# Mutating a minibinder against a DUF559 domain-containing protein

The target is a DUF559 domain-containing protein from Cyanobacteriota: MDTHHNQNQRIRGTNPQVEQAARDLRKNLTPAEEYLWQALKSKQLNGLRFRSQHPVGNFILDFYCPSCKLVVEVDGNIHDDRQDYDLARTQALETYGYFVLRFTNDEVLGNLAIVLKKIAEVAQARIAP

The starting design is a 76-residue minibinder: PSLAERKAEFLRRVNERLDEVVAEAKKVDSGAAADELFFKFEDYMWDLAEELGLTNDDINDDLSDFDVLFDKKLAQ

This is the structural model for those sequences.
Amino acid sequence: MDTHHNQNQRIRGTNPQVEQAARDLRKNLTPAEEYLWQALKSKQLNGLRFRSQHPVGNFILDFYCPSCKLVVEVDGNIHDDRQDYDLARTQALETYGYFVLRFTNDEVLGNLAIVLKKIAEVAQARIAP
Amino acid sequence: PSLAERKAEFLRRVNERLDEVVAEAKKVDSGAAADELFFKFEDYMWDLAEELGLTNDDINDDLSDFDVLFDKKLAQ
């Protein structure tokens, strides 16, 4: 039997403001987020279970696959003034065992099949015995 | 059954399972063991949603609510 062992614990606890923000975001996905969500939801990608706008601690994850602790973020900005923030966020999540994939809006809207292939490859590598 | 009836059954069964899992989680002596029980509860919620023909959009808020409720009940 495979043990669901992870060196890092689940991030526990959110606050009502983060929970409400996540609910609001689920009702107001960006166009790129909506396009990707329509392909991820309901186990459409290789039977993987994704949650949208998932709150974890003080973070809200765009899309999250619990079985492999895979985070998929869609943002339209790889600008230099955002790089330090994105790196720090990624490092904080990785300390708890999450793996973060980031795609731009253009990649999602223009190259969805490539985005999905990458997500599936990373997810499979993290689930594989 | 209607969507409303299927969602009501989902909530009823998840609340019952939640109480069982929290009781078991209070018996363990590590956060890692409690996390393993939480992940099994999460799988139960997803499996139940499939059984009842509920989509992600039907239950995404409820999944989040139960995450919070599990943590709150465990801390009591």

Every structure, contact and outcome below was computed, and none has been tested by experiment.

1. The first design carried a single mutation, F39L, on the binder's helix 2. In the starting design, F39 packed against the target's R10. Versus the starting design, the F39L variant was predicted to be the stronger binder, and it became the running best. L39 now lay against P66 and S67 of the target instead of R10. A likely reason is that a compact, greasy leucine suits a proline surface well.

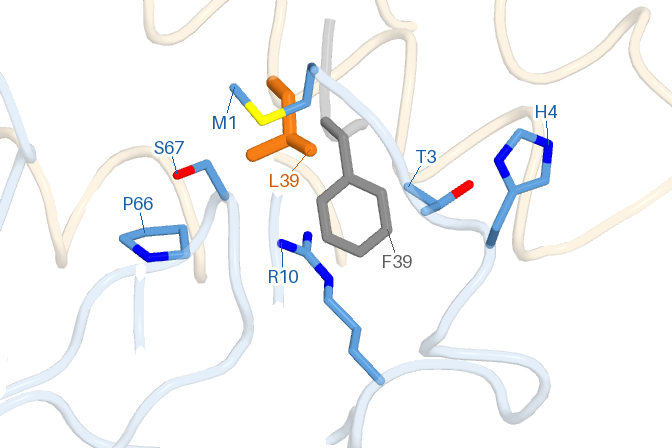
Close-up of F39L with target residues R10, P66 and S67; the old side chain is gray, the new one orange and the target's residues blue. Each close-up shows one of several predicted models, with close polar atoms joined by dashes; the text goes by what most predictions agree on, which may be fewer bonds.

2. The next design combined E50I + V68E + D71Y. E50, on helix 2, made only marginal contact with the target's K43. On helix 3, V68 packed on T14 and E19, and D71 formed salt bridges with R10 and R12. Given E50I + V68E + D71Y, the variant was expected to fall far short of the running best in binding the target, so it was set aside. The model gave no reliable placement of the binder, so there were no new contacts to read. One possible contributor is V68E, which brought a negative charge towards the target's acidic E19, but the three mutations were not separated.

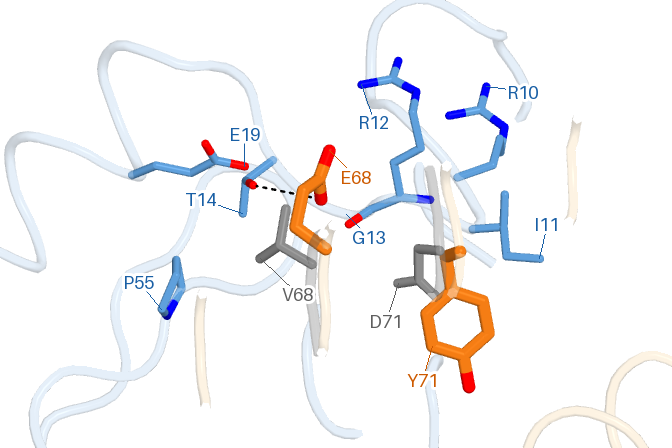
Close-up of V68E and D71Y, with target residues R10, R12, T14 and E19.

3. N60D was tried alone, on helix 3. N60 had hydrogen-bonded to the target's S52. For binding to the target, N60D was predicted to be harmful, and N60 was kept. D60 packed on R26 and no longer bonded to S52. E42 gained packing on P66 and E50 gained a salt bridge with K43, yet the prediction still fell. The lost hydrogen bond may have outweighed those gains.

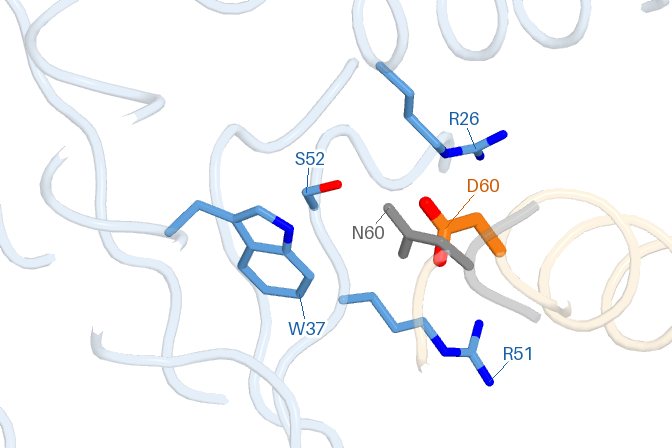
Close-up of N60D, with target residues R26, W37, R51 and S52.

4. This design joined D35A + E50L + K72Q. D35, on helix 2, packed on the target's R10 and formed salt bridges with R10 and R12. E50 still only grazed K43, and K72, on helix 3, paired with E19. With D35A + E50L + K72Q on the binder, predicted affinity decreased sharply relative to the running best, which stayed in place. The modelled complex could not be trusted, so its contacts are unknown. All three changes removed a charge that had an opposite charge nearby on the target, which probably hurt, though no single one can be blamed.

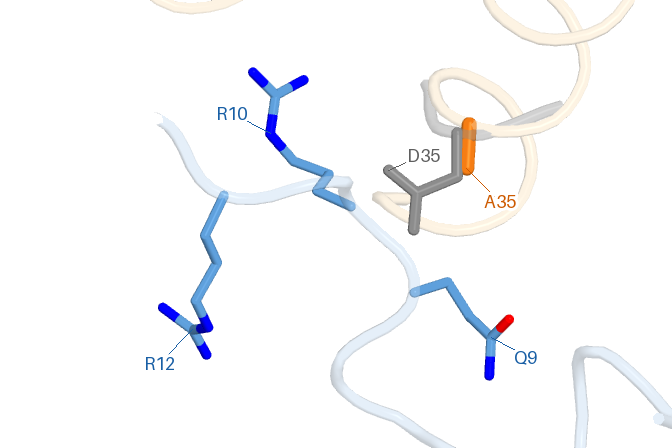
Close-up of D35A, with target residues Q9, R10 and R12.

5. D35I + D43E + D61E came next. D35 held the same contacts with R10 and R12, D43 on helix 2 formed a salt bridge with R49, and D61 on helix 3 formed one with R26. Consider this trio, which was predicted to worsen binding greatly; it was not carried forward. Again the binder had no dependable position on the target. D43E and D61E kept their negative charge, so the uncharged I35, which cannot pair with arginine, is a reasonable suspect but not a proven one.

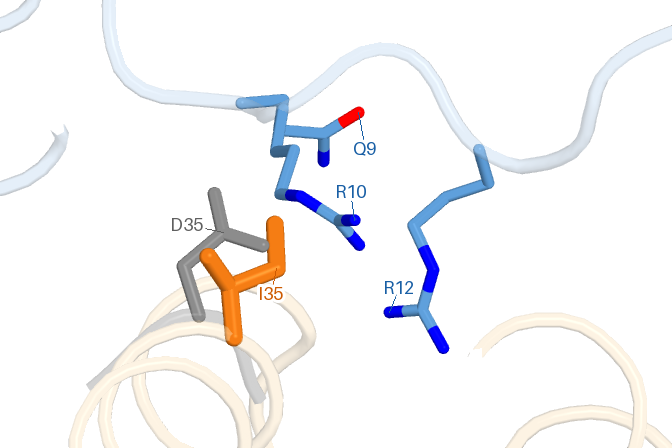
Close-up of D35I, with target residues Q9, R10 and R12.

6. Four mutations arrived together: L3F + N56D + S64E + D67E. L3, on helix 1, had no lasting contact with the target. The rest lie on helix 3. N56 packed on W37, K41 and S42 and its side chain bonded to the backbone of S42; S64 hydrogen-bonded to R26 and H54; D67 formed salt bridges with R10 and R51. Versus the running best, this variant was probably the stronger binder, and it became the new running best. E64 formed a salt bridge with R51, kept a hydrogen bond to H54 and packed on H54 and P55. D56 and E67 largely kept their partners, and F3 still touched nothing steadily. Added negative charge facing a basic surface may explain the gain, but the credit cannot be divided.

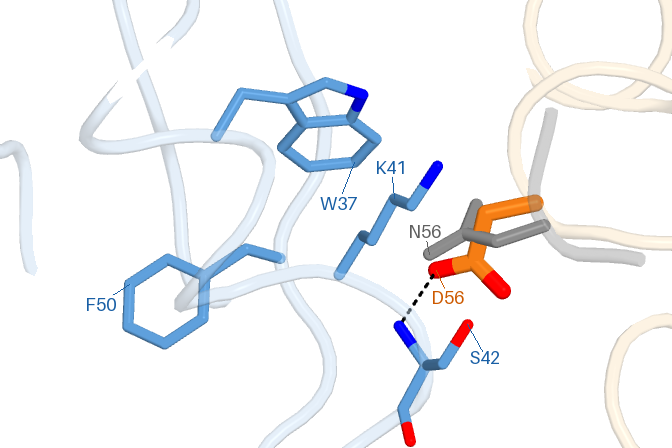
Close-up of N56D, with target residues W37, K41, S42 and F50.

7. E64P tested the newly placed E64 by itself. That glutamate held R51 by a salt bridge, hydrogen-bonded to H54 and packed on H54 and P55. Given E64P, the variant was expected to fall short of the running best in binding the target, and E64 was retained. P64 touched only P55, and nearby L63 lost its packing on R51. Proline has no charge to offer R51, which probably accounts for much of the drop.

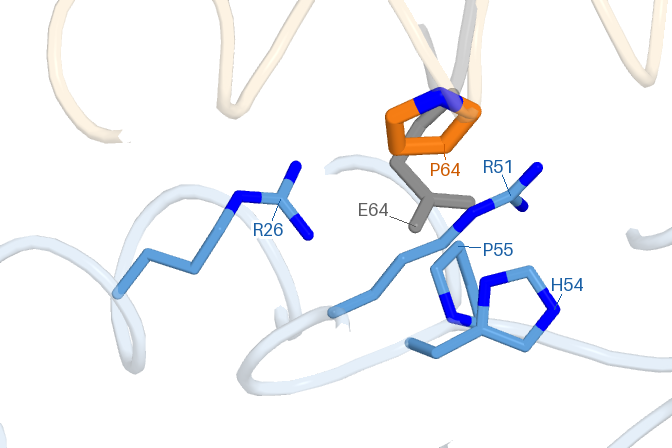
Close-up of E64P, with target residues R26, R51, H54 and P55.

8. The next combination was E50W + D56M + F70Y. By now E50 formed salt bridges with the target's K43 and R49. D56 packed on W37 and K41 and bonded to the backbone of S42, while F70, on helix 3, hardly met R10. For binding to the target, E50W + D56M + F70Y was predicted to be very harmful, and it was dropped. W50 found no lasting contact, M56 kept only W37, and Y70 was as peripheral as F70. Losing two acids beside basic residues is the likeliest cause, though D43 regained a salt bridge with R49.

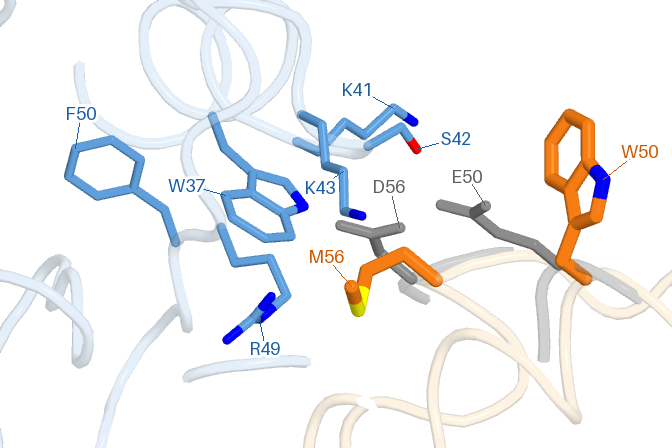
Close-up of E50W and D56M, with target residues W37, K41, S42, K43 and R49.

9. E42L + E50N + D61Y changed three acids. E42, on helix 2, paired with R51 and packed on R51 and P66; E50 paired with K43 and R49; D61 paired with R26 and packed on R23. With E42L + E50N + D61Y, predicted affinity decreased by a large margin relative to the running best, which remained unchanged. No believable arrangement of the complex emerged. Removing three negative charges from a strongly basic surface is a plausible cause, with the individual shares unknown.

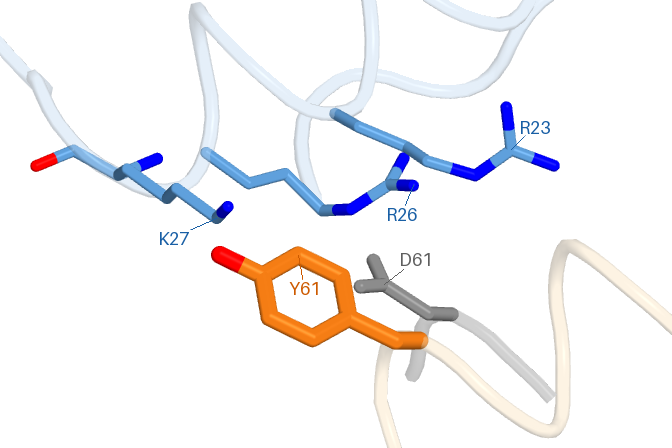
Close-up of D61Y, with target residues R23, R26 and K27.

10. N60D was tried a second time, now in a changed background. Here N60 packed on R26 and no longer had a hydrogen bond to S52. Consider N60D in this setting, which was predicted to improve binding; it was carried forward as the running best. D60 still packed on R26, W46 gained packing on R51 and P66, and D56 lost its packing on K41. With no S52 bond left to lose, a negative charge beside R26 may have become a net benefit.

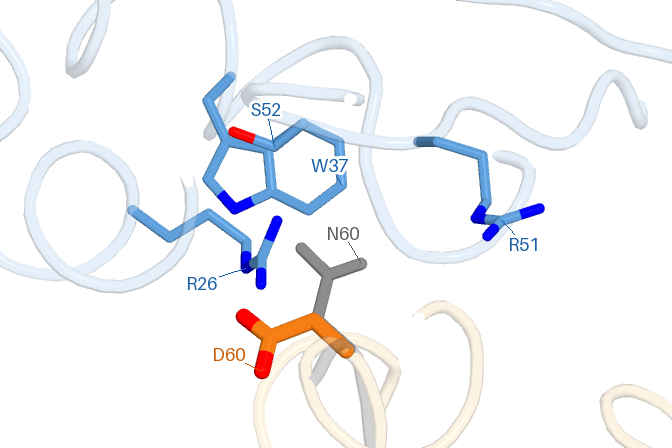
Close-up of N60D in the later background, with target residues R26, W37, R51 and S52.

11. This design carried V21A + W46F + E64N + V68I. V21, on helix 1, had no steady contact. W46, on helix 2, packed on R49, R51 and P66; E64 held R51, H54 and P55; V68 packed on E19. Versus the running best, the variant was probably the weaker binder, and it was left behind. F46 lost P66, N64 kept a hydrogen bond to R51 and packing on P55, and I68 reached both T14 and E19. The uncharged N64 could no longer form a salt bridge with R51, a likely but unisolated cost.

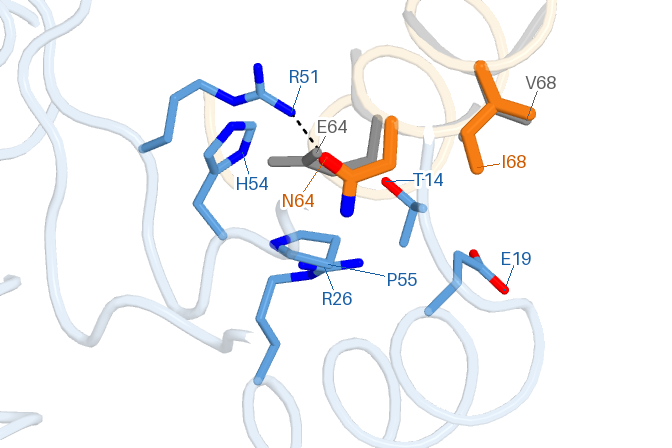
Close-up of E64N and V68I, with target residues T14, E19, R51, H54 and P55.

12. D35E + L39F + L63M + D65R followed. D35 packed on Q9 and R10, paired with R10 and R12, and bonded to the backbone of R10. L39 packed on P66, L63 on R51, and D65 formed a salt bridge with R23. Given these four mutations, the variant was expected to fall well short of the running best in binding the target, and none was kept. The whole binder moved to a different pose. E35 still paired with both arginines, F39 packed on H54 and Y64, and M63 and R65 held nothing steadily. Placing a positive R65 near the target's R23 would favor repulsion, though it was only one change of four.

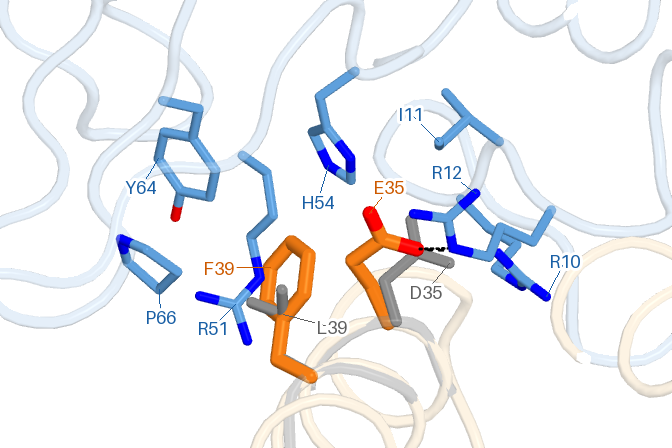
Close-up of D35E and L39F, the old binder laid onto the new pose, with target residues R10, R12, H54, Y64 and P66.

13. Four more changes were F38W + D60I + E64D + D71G. F38, on helix 2, packed on R10, and D60 on R26. E64 kept its contacts with R51, H54 and P55, and D71 paired with R10 and packed on R12. For binding to the target, this set was predicted to be severely harmful, so the running best stood. W38 only brushed R12, I60 packed on R26 and W37, D64 still formed salt bridges, and G71 touched nothing steadily. Glycine has no side chain to pair with R10, which may explain part of the loss.

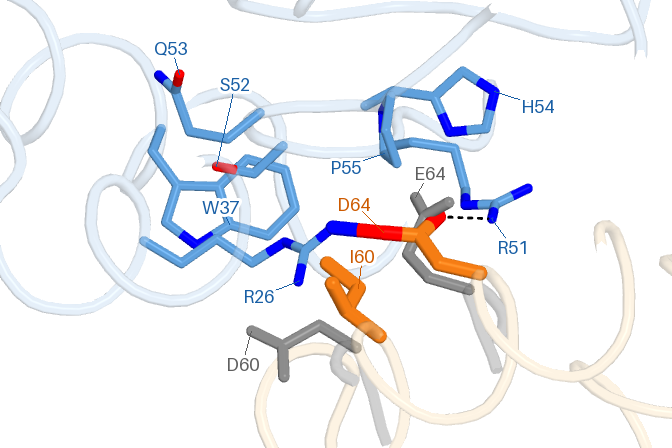
Close-up of D60I and E64D, with target residues R26, W37, R51, H54 and P55.

14. V21A + F38W + D43N came next. F38 packed on R10, while V21 and D43 had no steady contact. With V21A + F38W + D43N on the binder, predicted affinity increased relative to the running best, and all three mutations were carried forward. W38 packed on R10 as F38 had, and A21 and N43 remained without steady contacts. Elsewhere D61 gained a salt bridge with R23, but W46 lost its packing on R51 and P66. These mixed changes do not clearly explain the improvement.

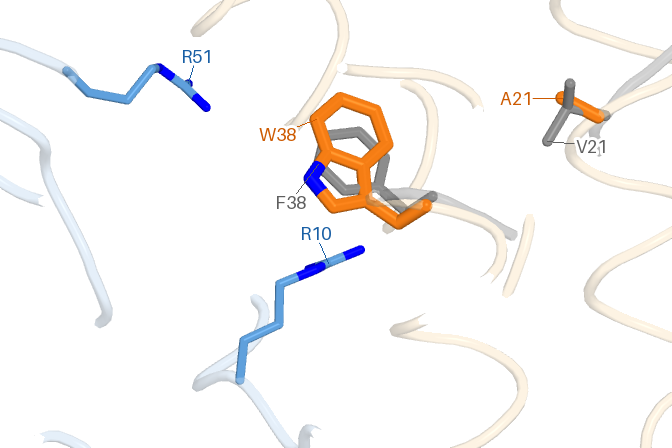
Close-up of V21A and F38W, with target residues R10 and R51.

15. D57A + D65G + D71N altered three acids on helix 3. D57 hydrogen-bonded to W37 and paired with K41, D65 paired with R23, and D71 paired with R10 and packed on R12. Consider this combination, which was predicted to worsen binding profoundly; it was rejected. The model could not settle on a credible complex. The loss of three acids facing basic residues is a sensible explanation, but their effects were not separated.

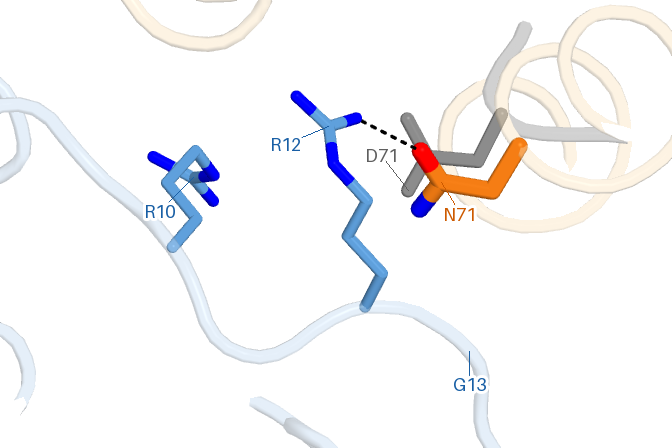
Close-up of D71N, with target residues R10, R12 and G13.

16. L39D + D65N + D71N was tried on the same background. L39 packed on P66, D65 paired with R23, and D71 paired with R10 and packed on R12. Versus the running best, the variant was probably a much weaker binder, and it was discarded. D39 formed a salt bridge with R10, but D35 lost its own. N65 kept a hydrogen bond to R23, and N71 kept only its packing on R12. Neutral asparagines cannot form the salt bridges the aspartates did, which probably contributed.

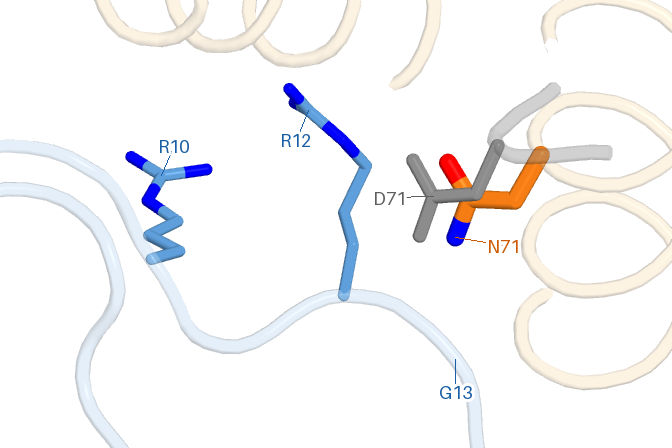
Close-up of D71N in the L39D + D65N + D71N design, with target residues R10, R12 and G13.

17. A32E + E36D + L63A + L74K spanned helices 2 and 3. A32 lightly met N8 and Q9, E36 had no steady contact, L63 packed on R51, and L74 grazed R12. Given these mutations, the variant was expected to fall far short of the running best in binding the target, so they were not adopted. A63 scarcely reached R51, K74 had no steady partner, and W38 lost its packing on R10. E67 and D71 did gain salt bridges with R12. Alanine's smaller side chain offers less packing surface at position 63, one probable cost among several.

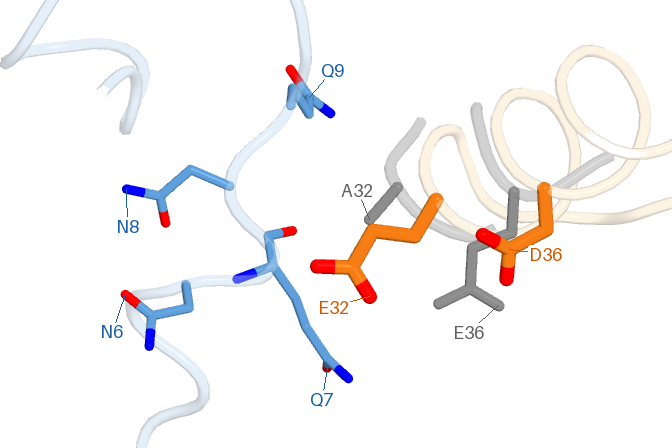
Close-up of A32E and E36D, with target residues N6, Q7, N8 and Q9.

18. D35Q + W46Y + D56E touched three contacting positions. D35 engaged Q9, R10 and R12; W46 packed on R49; D56 packed on W37 and bonded to the backbone of S42. For binding to the target, D35Q + W46Y + D56E was predicted to be strongly harmful, and the running best was kept. Q35 retained only a hydrogen bond to R10. Y46 still packed on R49, and E56 kept its contacts and added a salt bridge with R49. The neutral Q35, unable to form salt bridges with R10 and R12, is the likeliest weak point.

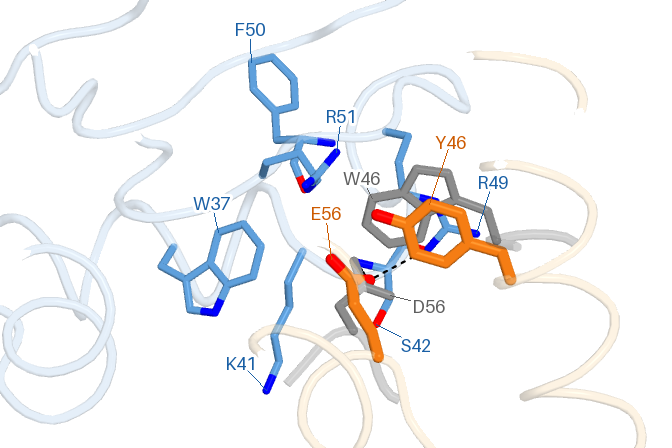
Close-up of W46Y and D56E, with target residues W37, K41, S42 and R49.

19. W46Q was tested alone. W46 packed on the target's R49. With W46Q on the binder, predicted affinity decreased relative to the running best, and W46 stayed. Q46 still packed on R49, so the listed contacts do not show the difference. Glutamine lacks tryptophan's broad aromatic face, which may make that packing less favorable.

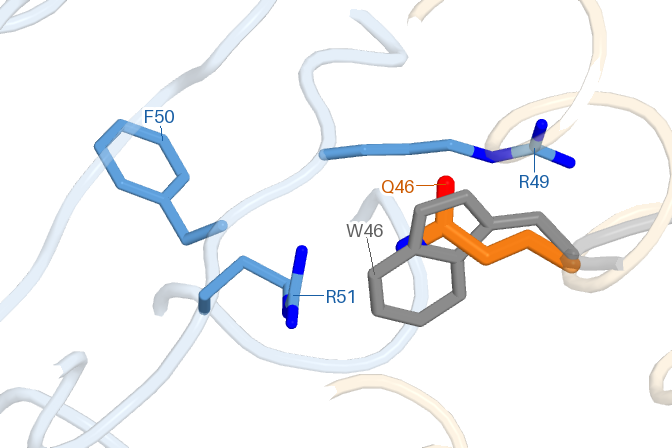
Close-up of W46Q, with target residues R49, F50 and R51.

The overall best was the design carrying V21A + F38W + D43N on top of the earlier accepted mutations, and it was predicted to be far better than the starting design: PSFAERKAEFLRRVNERLDEAVAEAKKVDSGAAADELWLKFENYMWDLAEELGLTDDDIDDDLEDFEVLFDKKLAQ

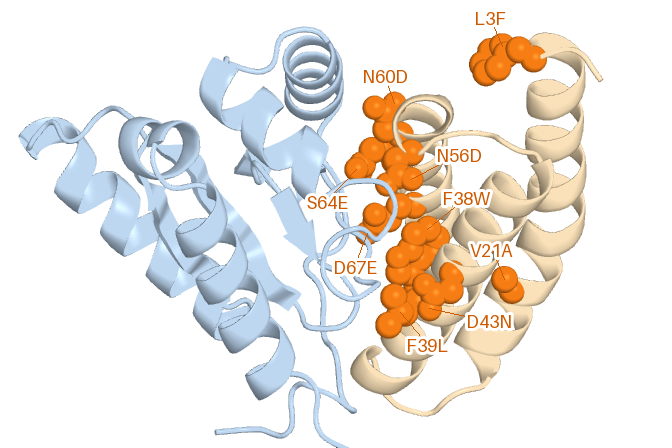
The whole final complex, with the target pale blue, the binder pale orange and the side chains that differ from the start shown as orange spheres.

What does this target want from a binder? The predictions favor acids on helices 2 and 3 facing its many arginines and lysines. D35 and D71 serve R10 and R12, D61 and D65 serve R23 and R26, E42, E64 and E67 serve R51, and E50 serves K43 and R49. Neutral replacements at D35, D71, D65 and E50 appeared only in designs predicted to be far worse. They always came in combinations, so the cost of each is uncertain. Charge alone was not enough, since D35E and D61E also sat in failing combinations. The clearest single test is E64, where proline was predicted to weaken binding.

Between these charges, the predictions favor a few well-placed packing residues: leucine at 39 against P66, tryptophan at 46 against R49, and probably leucine at 63 against R51. The evidence for 39 and 46 includes single mutations. Tryptophan at 38 appeared in both a losing and a winning combination, so its own value is open. Position 60 teaches caution, because the same N60D was predicted to hurt in one background and help in another. The things to avoid are neutralizing several acids at once, placing positive charge near R23, and, more tentatively, placing negative charge at position 68 near E19.